Substitutions in a minibinder against a helix-turn-helix protein

The target is a helix-turn-helix domain-containing protein from Xanthomonadaceae, possibly just one domain of it.

Target sequence: MENLTASEIIDRLGGTAEVARICQIKSPSVSEWRSKGIPPARRQFLELLKPEAFAAPPAAVVRTFSDKRLSKRALRAKLGLNNDAQLAKMLQLRVELVEAWAEEDQVPSIPQVLRLLGIEEPPPSWRP

Starting 88-residue minibinder: SEDEGLSPEELKAKLRRQIEELKREMKNDLRELRKLEARLVREIRENFGGDDRRRKIRELRRFFARNMRRVIKLYEEEIADKRRRLAQ

Backbone model:
């Protein structure tokens, strides 16, 4: 598993200008982070604010804030969706991952599901 | 080093500005995290009830308290480093 560079994280956060807006600093400062690294305090802040940009390993499922026991079928029904491809698009996950969930089993406690249920969590980032 | 070519007085002035910038940044970052926590608490209240709601809110508040303390510690470490350099 490769670690993300500062540049990759900045791109996932929305690019240099967006990170500068979030951090209330000038764009050249953020551009310097691409080579020097994101300052540790800012990295911690950004990871809490937008954890999806920092990539979770495939097994990193957050269950601390989830007690929802929705099956995949129930989640699709709640969201008005007809198939797993639509669900994957809404969750911003690869369709293969969503198709692998058993229809009647509880959906994994992952960031996109938690966000839709009122608890914000990062999506797994995926790897080529 | 970006500090090369500065007089001792120019370096001290730069370090003092950087310390003030770090304090402002910390205040802003903590404010944004408190807003996020409040939004997530509202989402929990809207989507869960009973003891389940109360447990989720308690866990969320503990999560944010831990992580906001870590953000503060990281800023304080950077500020302390700059203060040590000022004393040189």

The site centres on a helical stretch of the target from Pro40 to Leu49, met by the binder's two helices. Every structure and binding outcome here comes from computation, not experiment. Each variant makes two substitutions in the template, the best binder so far, which stays the same unless a replacement is stated.

1. Does changing phenylalanine 48 to leucine and leucine 74 to isoleucine impair binding? Loop residue Phe48 grazes target Lys68; Leu74, on the second helix, rests against target Pro40, Ala41 and Gln44. Prediction: yes, binding is impaired. Ile74 keeps those neighbours, but Leu48 has no lasting contact, and the binder shifts, taking its Arg70 off target Gln44. Isoleucine's shape may fit less well.

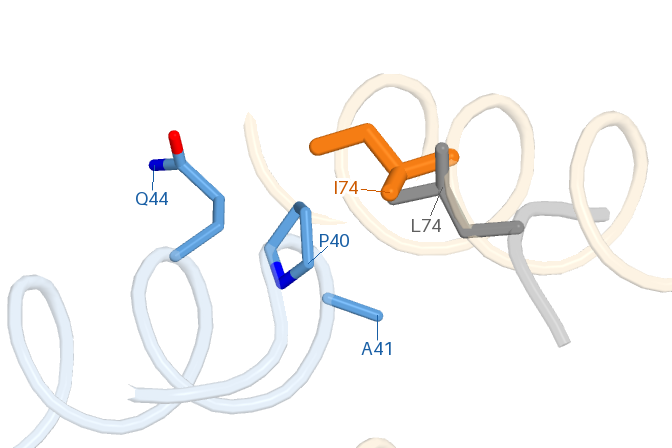
Leucine 74 (gray) to isoleucine (orange), beside target Pro40, Ala41 and Gln44 (blue). Only one of the repeated predictions is pictured each time, with dashes for its possible hydrogen bonds; a bond that most other predictions lack is treated as absent in the text.

2. Would skipping glutamate 25 to alanine with leucine 36 to phenylalanine mean missing a better binder? On the first helix, Glu25 forms a salt bridge with target Arg42, and Leu36 meets target Leu49. Prediction: no, it binds about the same. Ala25 only brushes that arginine while Phe36 keeps the leucine contact, suggesting this salt bridge is dispensable.

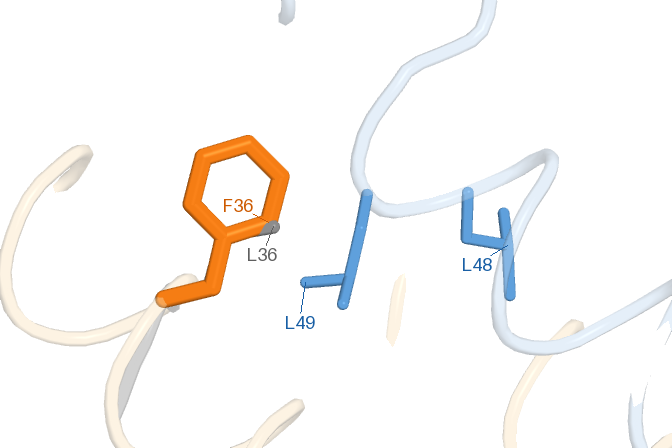
Leucine 36 to phenylalanine, beside target Leu48 and Leu49.

3. How do leucine 40 to methionine and valine 71 to tyrosine affect binding? First-helix Leu40 touches target Glu120, and second-helix Val71 touches target Gln44. Prediction: very unfavourably; binding suffers greatly. No reliable bound arrangement emerges. Tyrosine may be too large for valine's place against the target helix.

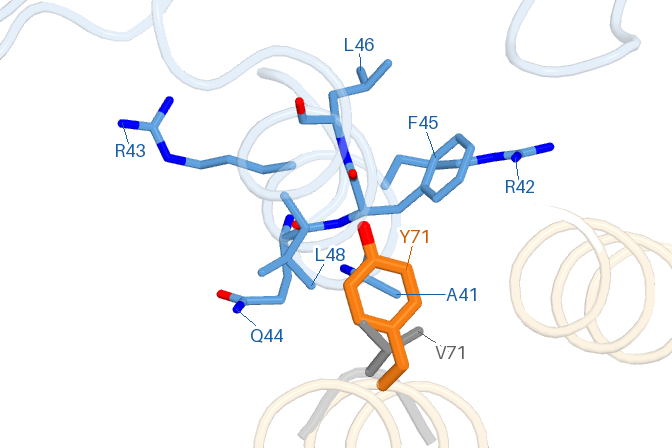
Valine 71 to tyrosine, near target Ala41, Gln44 and Phe45.

4. With aspartate 29 to glutamate and leucine 40 to aspartate, would the binder lose grip? First-helix Asp29 forms a salt bridge with target Arg42 and lies against target Phe45; Leu40 meets target Glu120. Prediction: yes, its grip loosens sharply. The binder cannot be placed with confidence. Glutamate's extra length may spoil the bridge, or Asp40 may repel the target's glutamate.

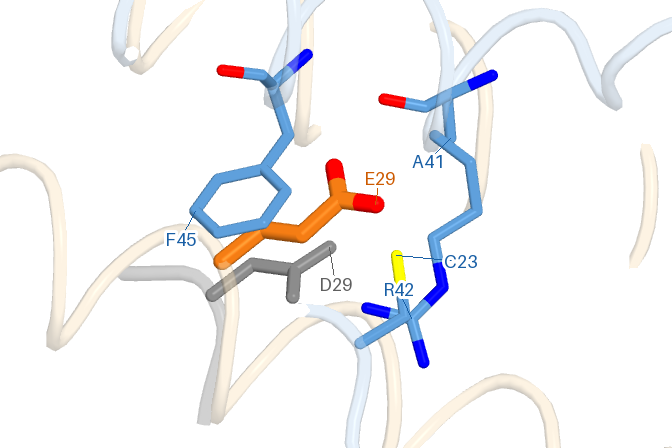
Aspartate 29 to glutamate, near target Ala41, Arg42 and Phe45.

5. Is binding impaired by aspartate 29 to glutamate with leucine 74 to methionine? Asp29 engages target Arg42 and Phe45, while Leu74 covers target Pro40, Ala41 and Gln44. Prediction: yes, severely. Again no dependable complex forms. The shared glutamate suggests that length matters at position 29 even with charge conserved, though neither variant isolates it.

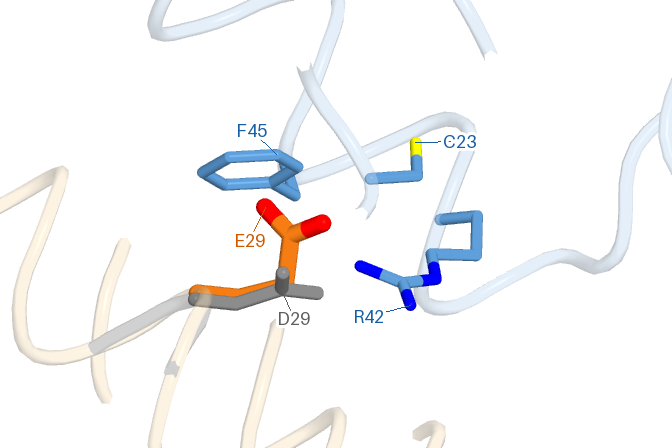
Aspartate 29 to glutamate, near target Cys23, Arg42 and Phe45.

6. With glutamate 43 to isoleucine and isoleucine 44 to tyrosine, does the binder hold on as well? Neither first-helix residue steadily touches the target. Prediction: yes, about as well. Ile43 stays unengaged and Tyr44 merely skims target Leu117, so both probably lie outside the main interface.

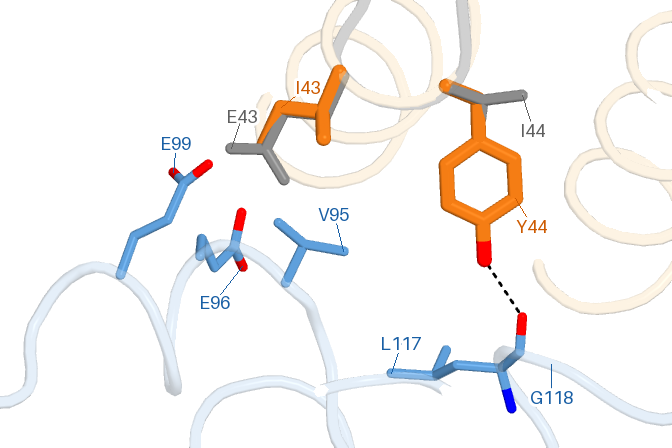
Glutamate 43 to isoleucine and isoleucine 44 to tyrosine, near target Glu96, Glu99 and Leu117.

7. Does changing asparagine 28 to glutamine and leucine 33 to valine impair binding? On the first helix, Asn28 hydrogen-bonds to target Gln24, and Leu33 nestles against target Phe45 and Leu48. Prediction: no, binding is essentially intact. Gln28 keeps contact without the hydrogen bond, Val33 retains both hydrophobic partners, and binder Phe64 reaches target Leu48, perhaps compensating.

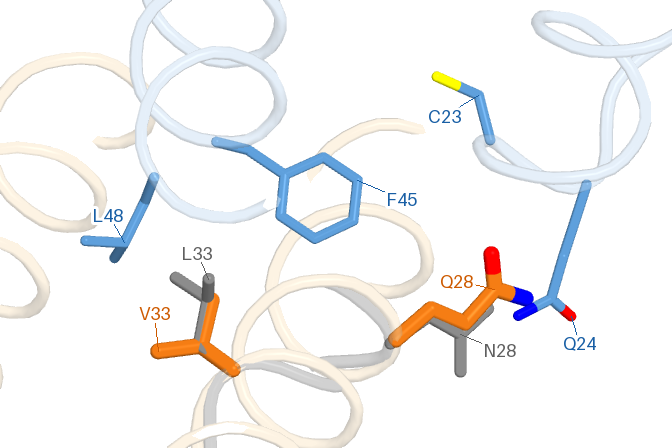
Asparagine 28 to glutamine and leucine 33 to valine, beside target Gln24, Phe45 and Leu48.

8. Would dropping leucine 40 to tyrosine with valine 71 to asparagine mean missing a better binder? Leu40 contacts target Glu120, and Val71 contacts target Gln44. Prediction: no, binding declines steeply. In a shifted complex, Tyr40 has no steady partner. Asn71 hydrogen-bonds to target Gln44 and the target's Ala41 backbone, and binder Asn67 adds a backbone bond to that glutamine. These bonds may not repay the lost packing and the cost of shedding water.

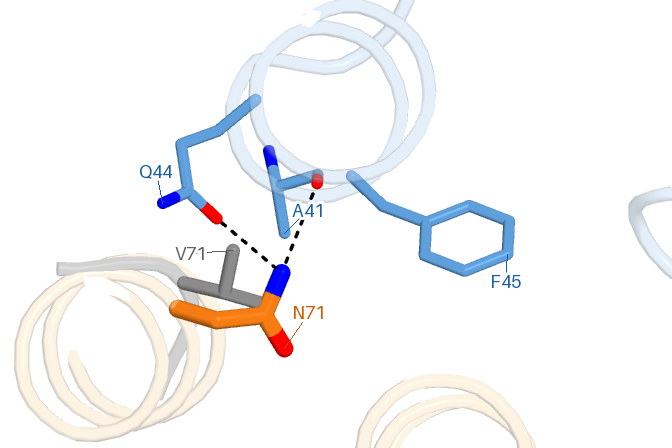
Valine 71 to asparagine, beside target Ala41, Gln44 and Phe45.

9. What is the effect of glutamate 43 to asparagine with valine 71 to alanine? Glu43 has no regular partner; Val71 sits against target Gln44. Prediction: strongly unfavourable for binding. Ala71 hardly reaches the glutamine. The binder moves, bringing its Leu40, Ile44 and, faintly, Asn43 to target Ala100, and its Asn47 to target Ala102. These contacts apparently cannot replace valine's fit.

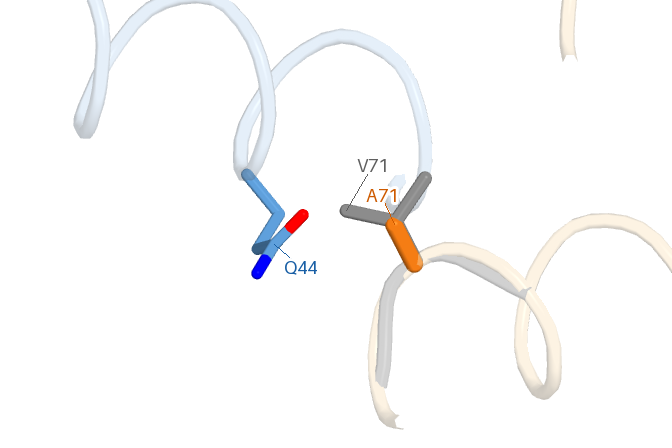
Valine 71 to alanine, beside target Gln44.

10. With leucine 60 to tryptophan and leucine 74 to glutamate, would the binder lose grip? Second-helix Leu60 makes no consistent contact, whereas Leu74 touches target Pro40, Ala41 and Gln44. Prediction: yes, its grip loosens greatly. No trustworthy placement results. Burying a charge against proline and alanine could be costly, as could the added bulk at position 60.

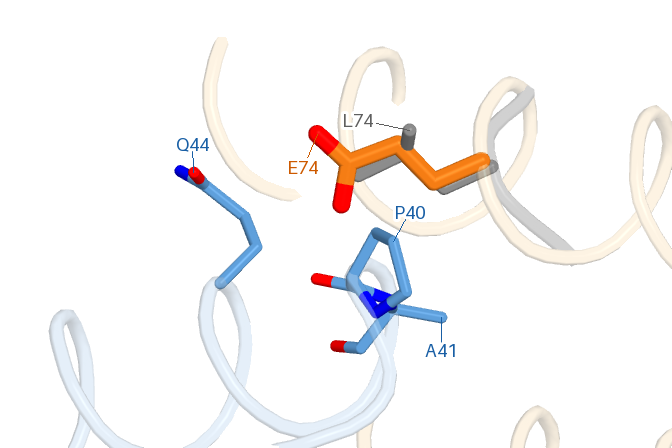
Leucine 74 to glutamate, near target Pro40, Ala41 and Gln44.

11. Is binding impaired by arginine 39 to lysine with phenylalanine 48 to tryptophan? First-helix Arg39 lacks a stable contact, and Phe48 just brushes target Lys68. Prediction: no, it is roughly preserved. Neither new residue settles on the target, which probably explains the tolerance.

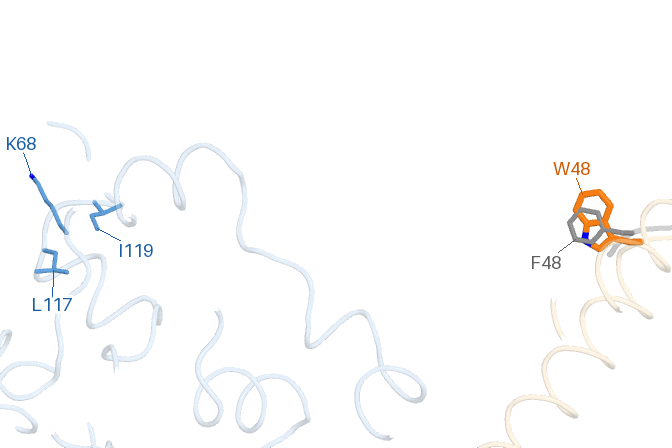
Phenylalanine 48 to tryptophan, near target Lys68, Leu117 and Ile119.

12. With leucine 33 to methionine and glutamate 43 to glutamine, does the binder hold on as well? Leu33 meets target Phe45 and Leu48; Glu43 is unengaged. Prediction: no, it holds on less well. Met33 keeps both partners, Gln43 stays free, and binder Phe64 gains target Leu48. These contacts do not explain the decline.

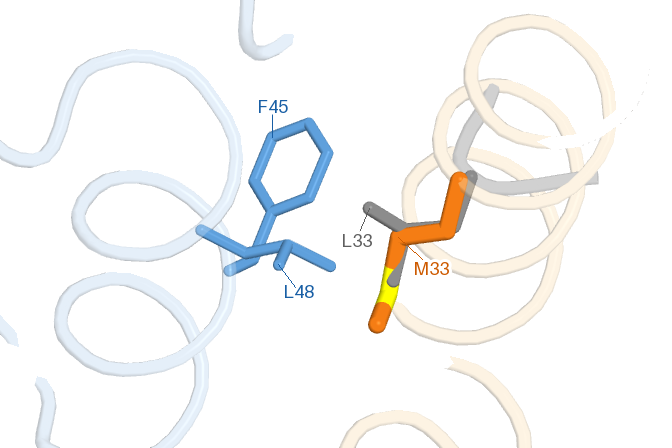
Leucine 33 to methionine, beside target Phe45 and Leu48.

13. Does changing leucine 33 to methionine and arginine 70 to glutamate impair binding? Leu33 lies against target Phe45 and Leu48, and second-helix Arg70 against target Gln44. Prediction: yes, binding is badly impaired. The binder's position becomes uncertain. The drop exceeds that of variant 12, so the charge reversal may add a penalty.

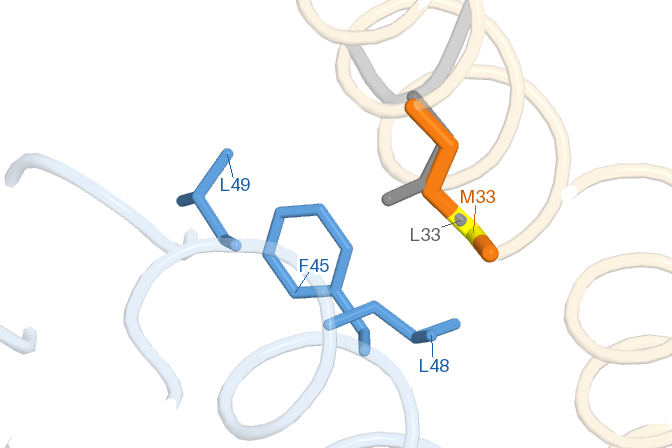
Leucine 33 to methionine, near target Phe45, Leu48 and Leu49.

14. Would omitting asparagine 28 to tyrosine with leucine 74 to tryptophan mean missing a better binder? Asn28 hydrogen-bonds to target Gln24; Leu74 contacts target Pro40, Ala41 and Gln44. Prediction: no, binding falls sharply. No convincing complex appears, possibly because either large ring crowds a close contact.

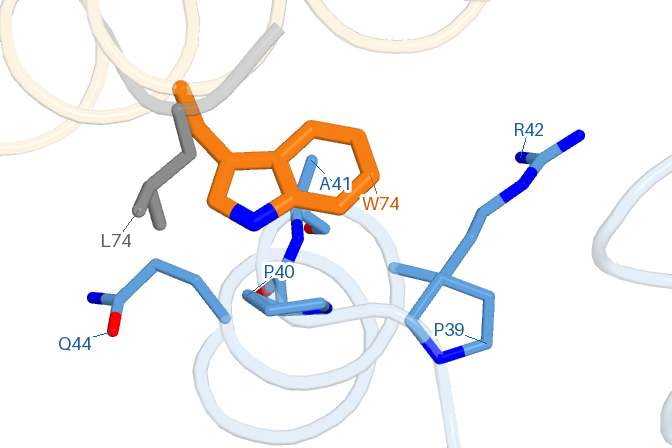
Leucine 74 to tryptophan, near target Pro40, Ala41 and Gln44.

15. How do glutamate 25 to arginine and aspartate 52 to glutamate affect binding? Glu25 pairs with target Arg42; second-helix Asp52 has no steady partner. Prediction: unfavourably; binding suffers. Glu52 remains unengaged, while Arg25 puts a positive charge beside the target's arginine and binder Asn28 loses its packing against target Gln24. Repulsion is the likely cause.

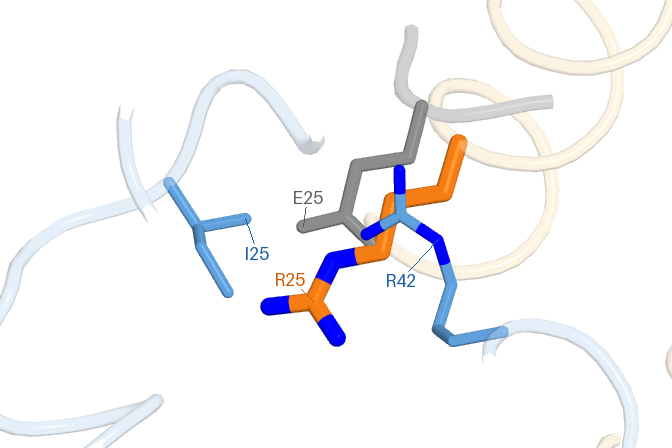
Glutamate 25 to arginine, beside target Ile25 and Arg42.

16. With glutamate 25 to serine and leucine 74 to threonine, would the binder lose grip? Glu25 bridges to target Arg42, and Leu74 covers target Pro40, Ala41 and Gln44. Prediction: no, its grip tightens, and this variant becomes the template. Ser25 hydrogen-bonds to the arginine. Thr74 keeps leucine's neighbours and hydrogen-bonds to target Gln44, while binder Asn67 loses its own bond there. Compact hydroxyl groups plausibly suit these polar partners, but either substitution could supply the gain.

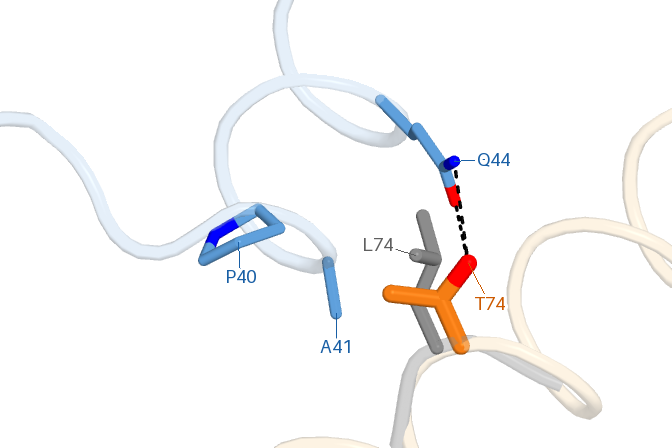
Leucine 74 to threonine, beside target Pro40, Ala41 and Gln44.

17. Is binding impaired by leucine 36 to histidine with lysine 56 to arginine? Leu36 touches target Leu49; second-helix Lys56 makes no lasting contact. Prediction: not at all; it is enhanced, and this variant becomes the template. His36 still touches that leucine and hydrogen-bonds to its backbone. Arg56 lies against target Trp126 and hydrogen-bonds to the target's Arg127 backbone. Binder Glu59 also engages target Ser125 and Trp126, and binder Phe48 meets target Pro128. Together, the substitutions seem to extend the interface onto the target's tail.

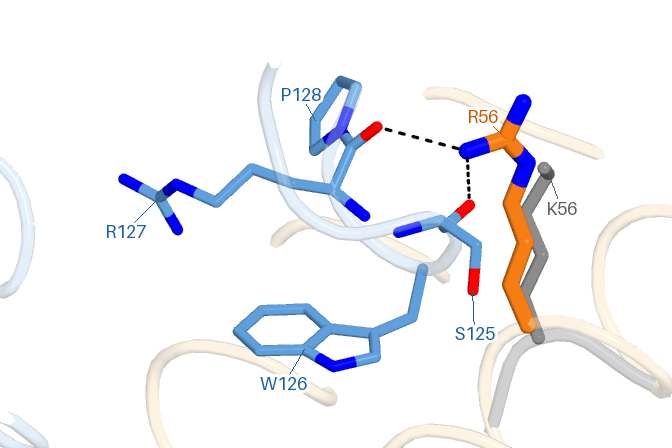
Lysine 56 to arginine, beside target Ser125, Trp126, Arg127 and Pro128.

18. With glutamate 32 to tryptophan and glutamate 78 to isoleucine, does the binder hold on as well? First-helix Glu32 leans on target Phe45; second-helix Glu78 grazes target Pro40 and Ala41. Prediction: no, it holds on far less well. No reliable arrangement is found. Tryptophan may crowd the phenylalanine, though losing two negative charges could also matter.

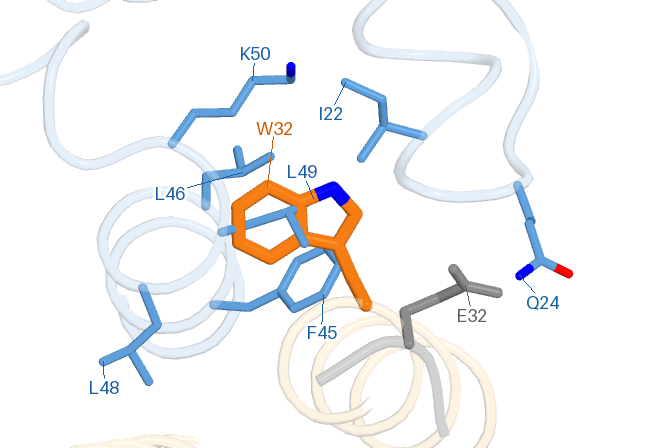
Glutamate 32 to tryptophan, near target Gln24, Phe45 and Leu49.

The best design is variant 17, predicted to bind better than the start and carrying Ser25, His36, Arg56 and Thr74: SEDEGLSPEELKAKLRRQIEELKRSMKNDLRELRKHEARLVREIRENFGGDDRRRRIRELRRFFARNMRRVIKTYEEEIADKRRRLAQ

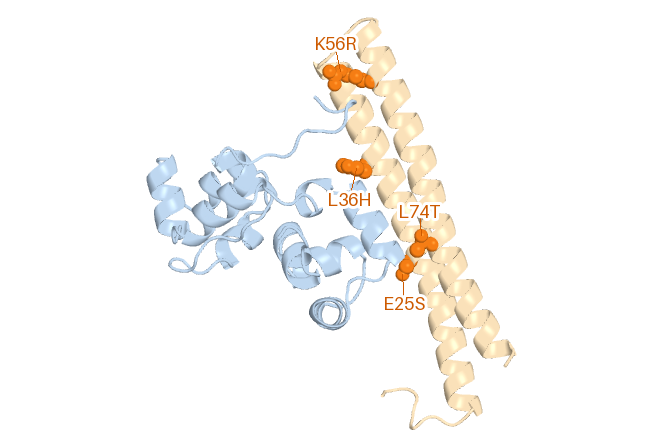
The final complex, with the target pale blue, the binder pale orange and the substituted side chains as orange spheres.

Because substitutions come in pairs, each position's preference is an inference. On the binder's first helix, the predictions favour a small hydroxyl at 25 and the short acidic Asp29 facing target Arg42, Glu32 beside target Phase-neighbouring Phe45, leucine or valine at 33 against target Phe45 and Leu48, and histidine at 36 to touch and hydrogen-bond target Leu49. On the second, they favour compact, hydrophobic Val71 and hydrogen-bonding Thr74 at target Gln44, with Arg56, Glu59, Leu60, Phe63 and Phe64 gathered around target Trp126. They disfavour variants with a positive charge at 25, a longer acid at 29, tryptophan at 32, methionine at 33 or an acid at 70, as well as those replacing Leu40 or Val71 or putting a long, bulky or charged side chain at 74.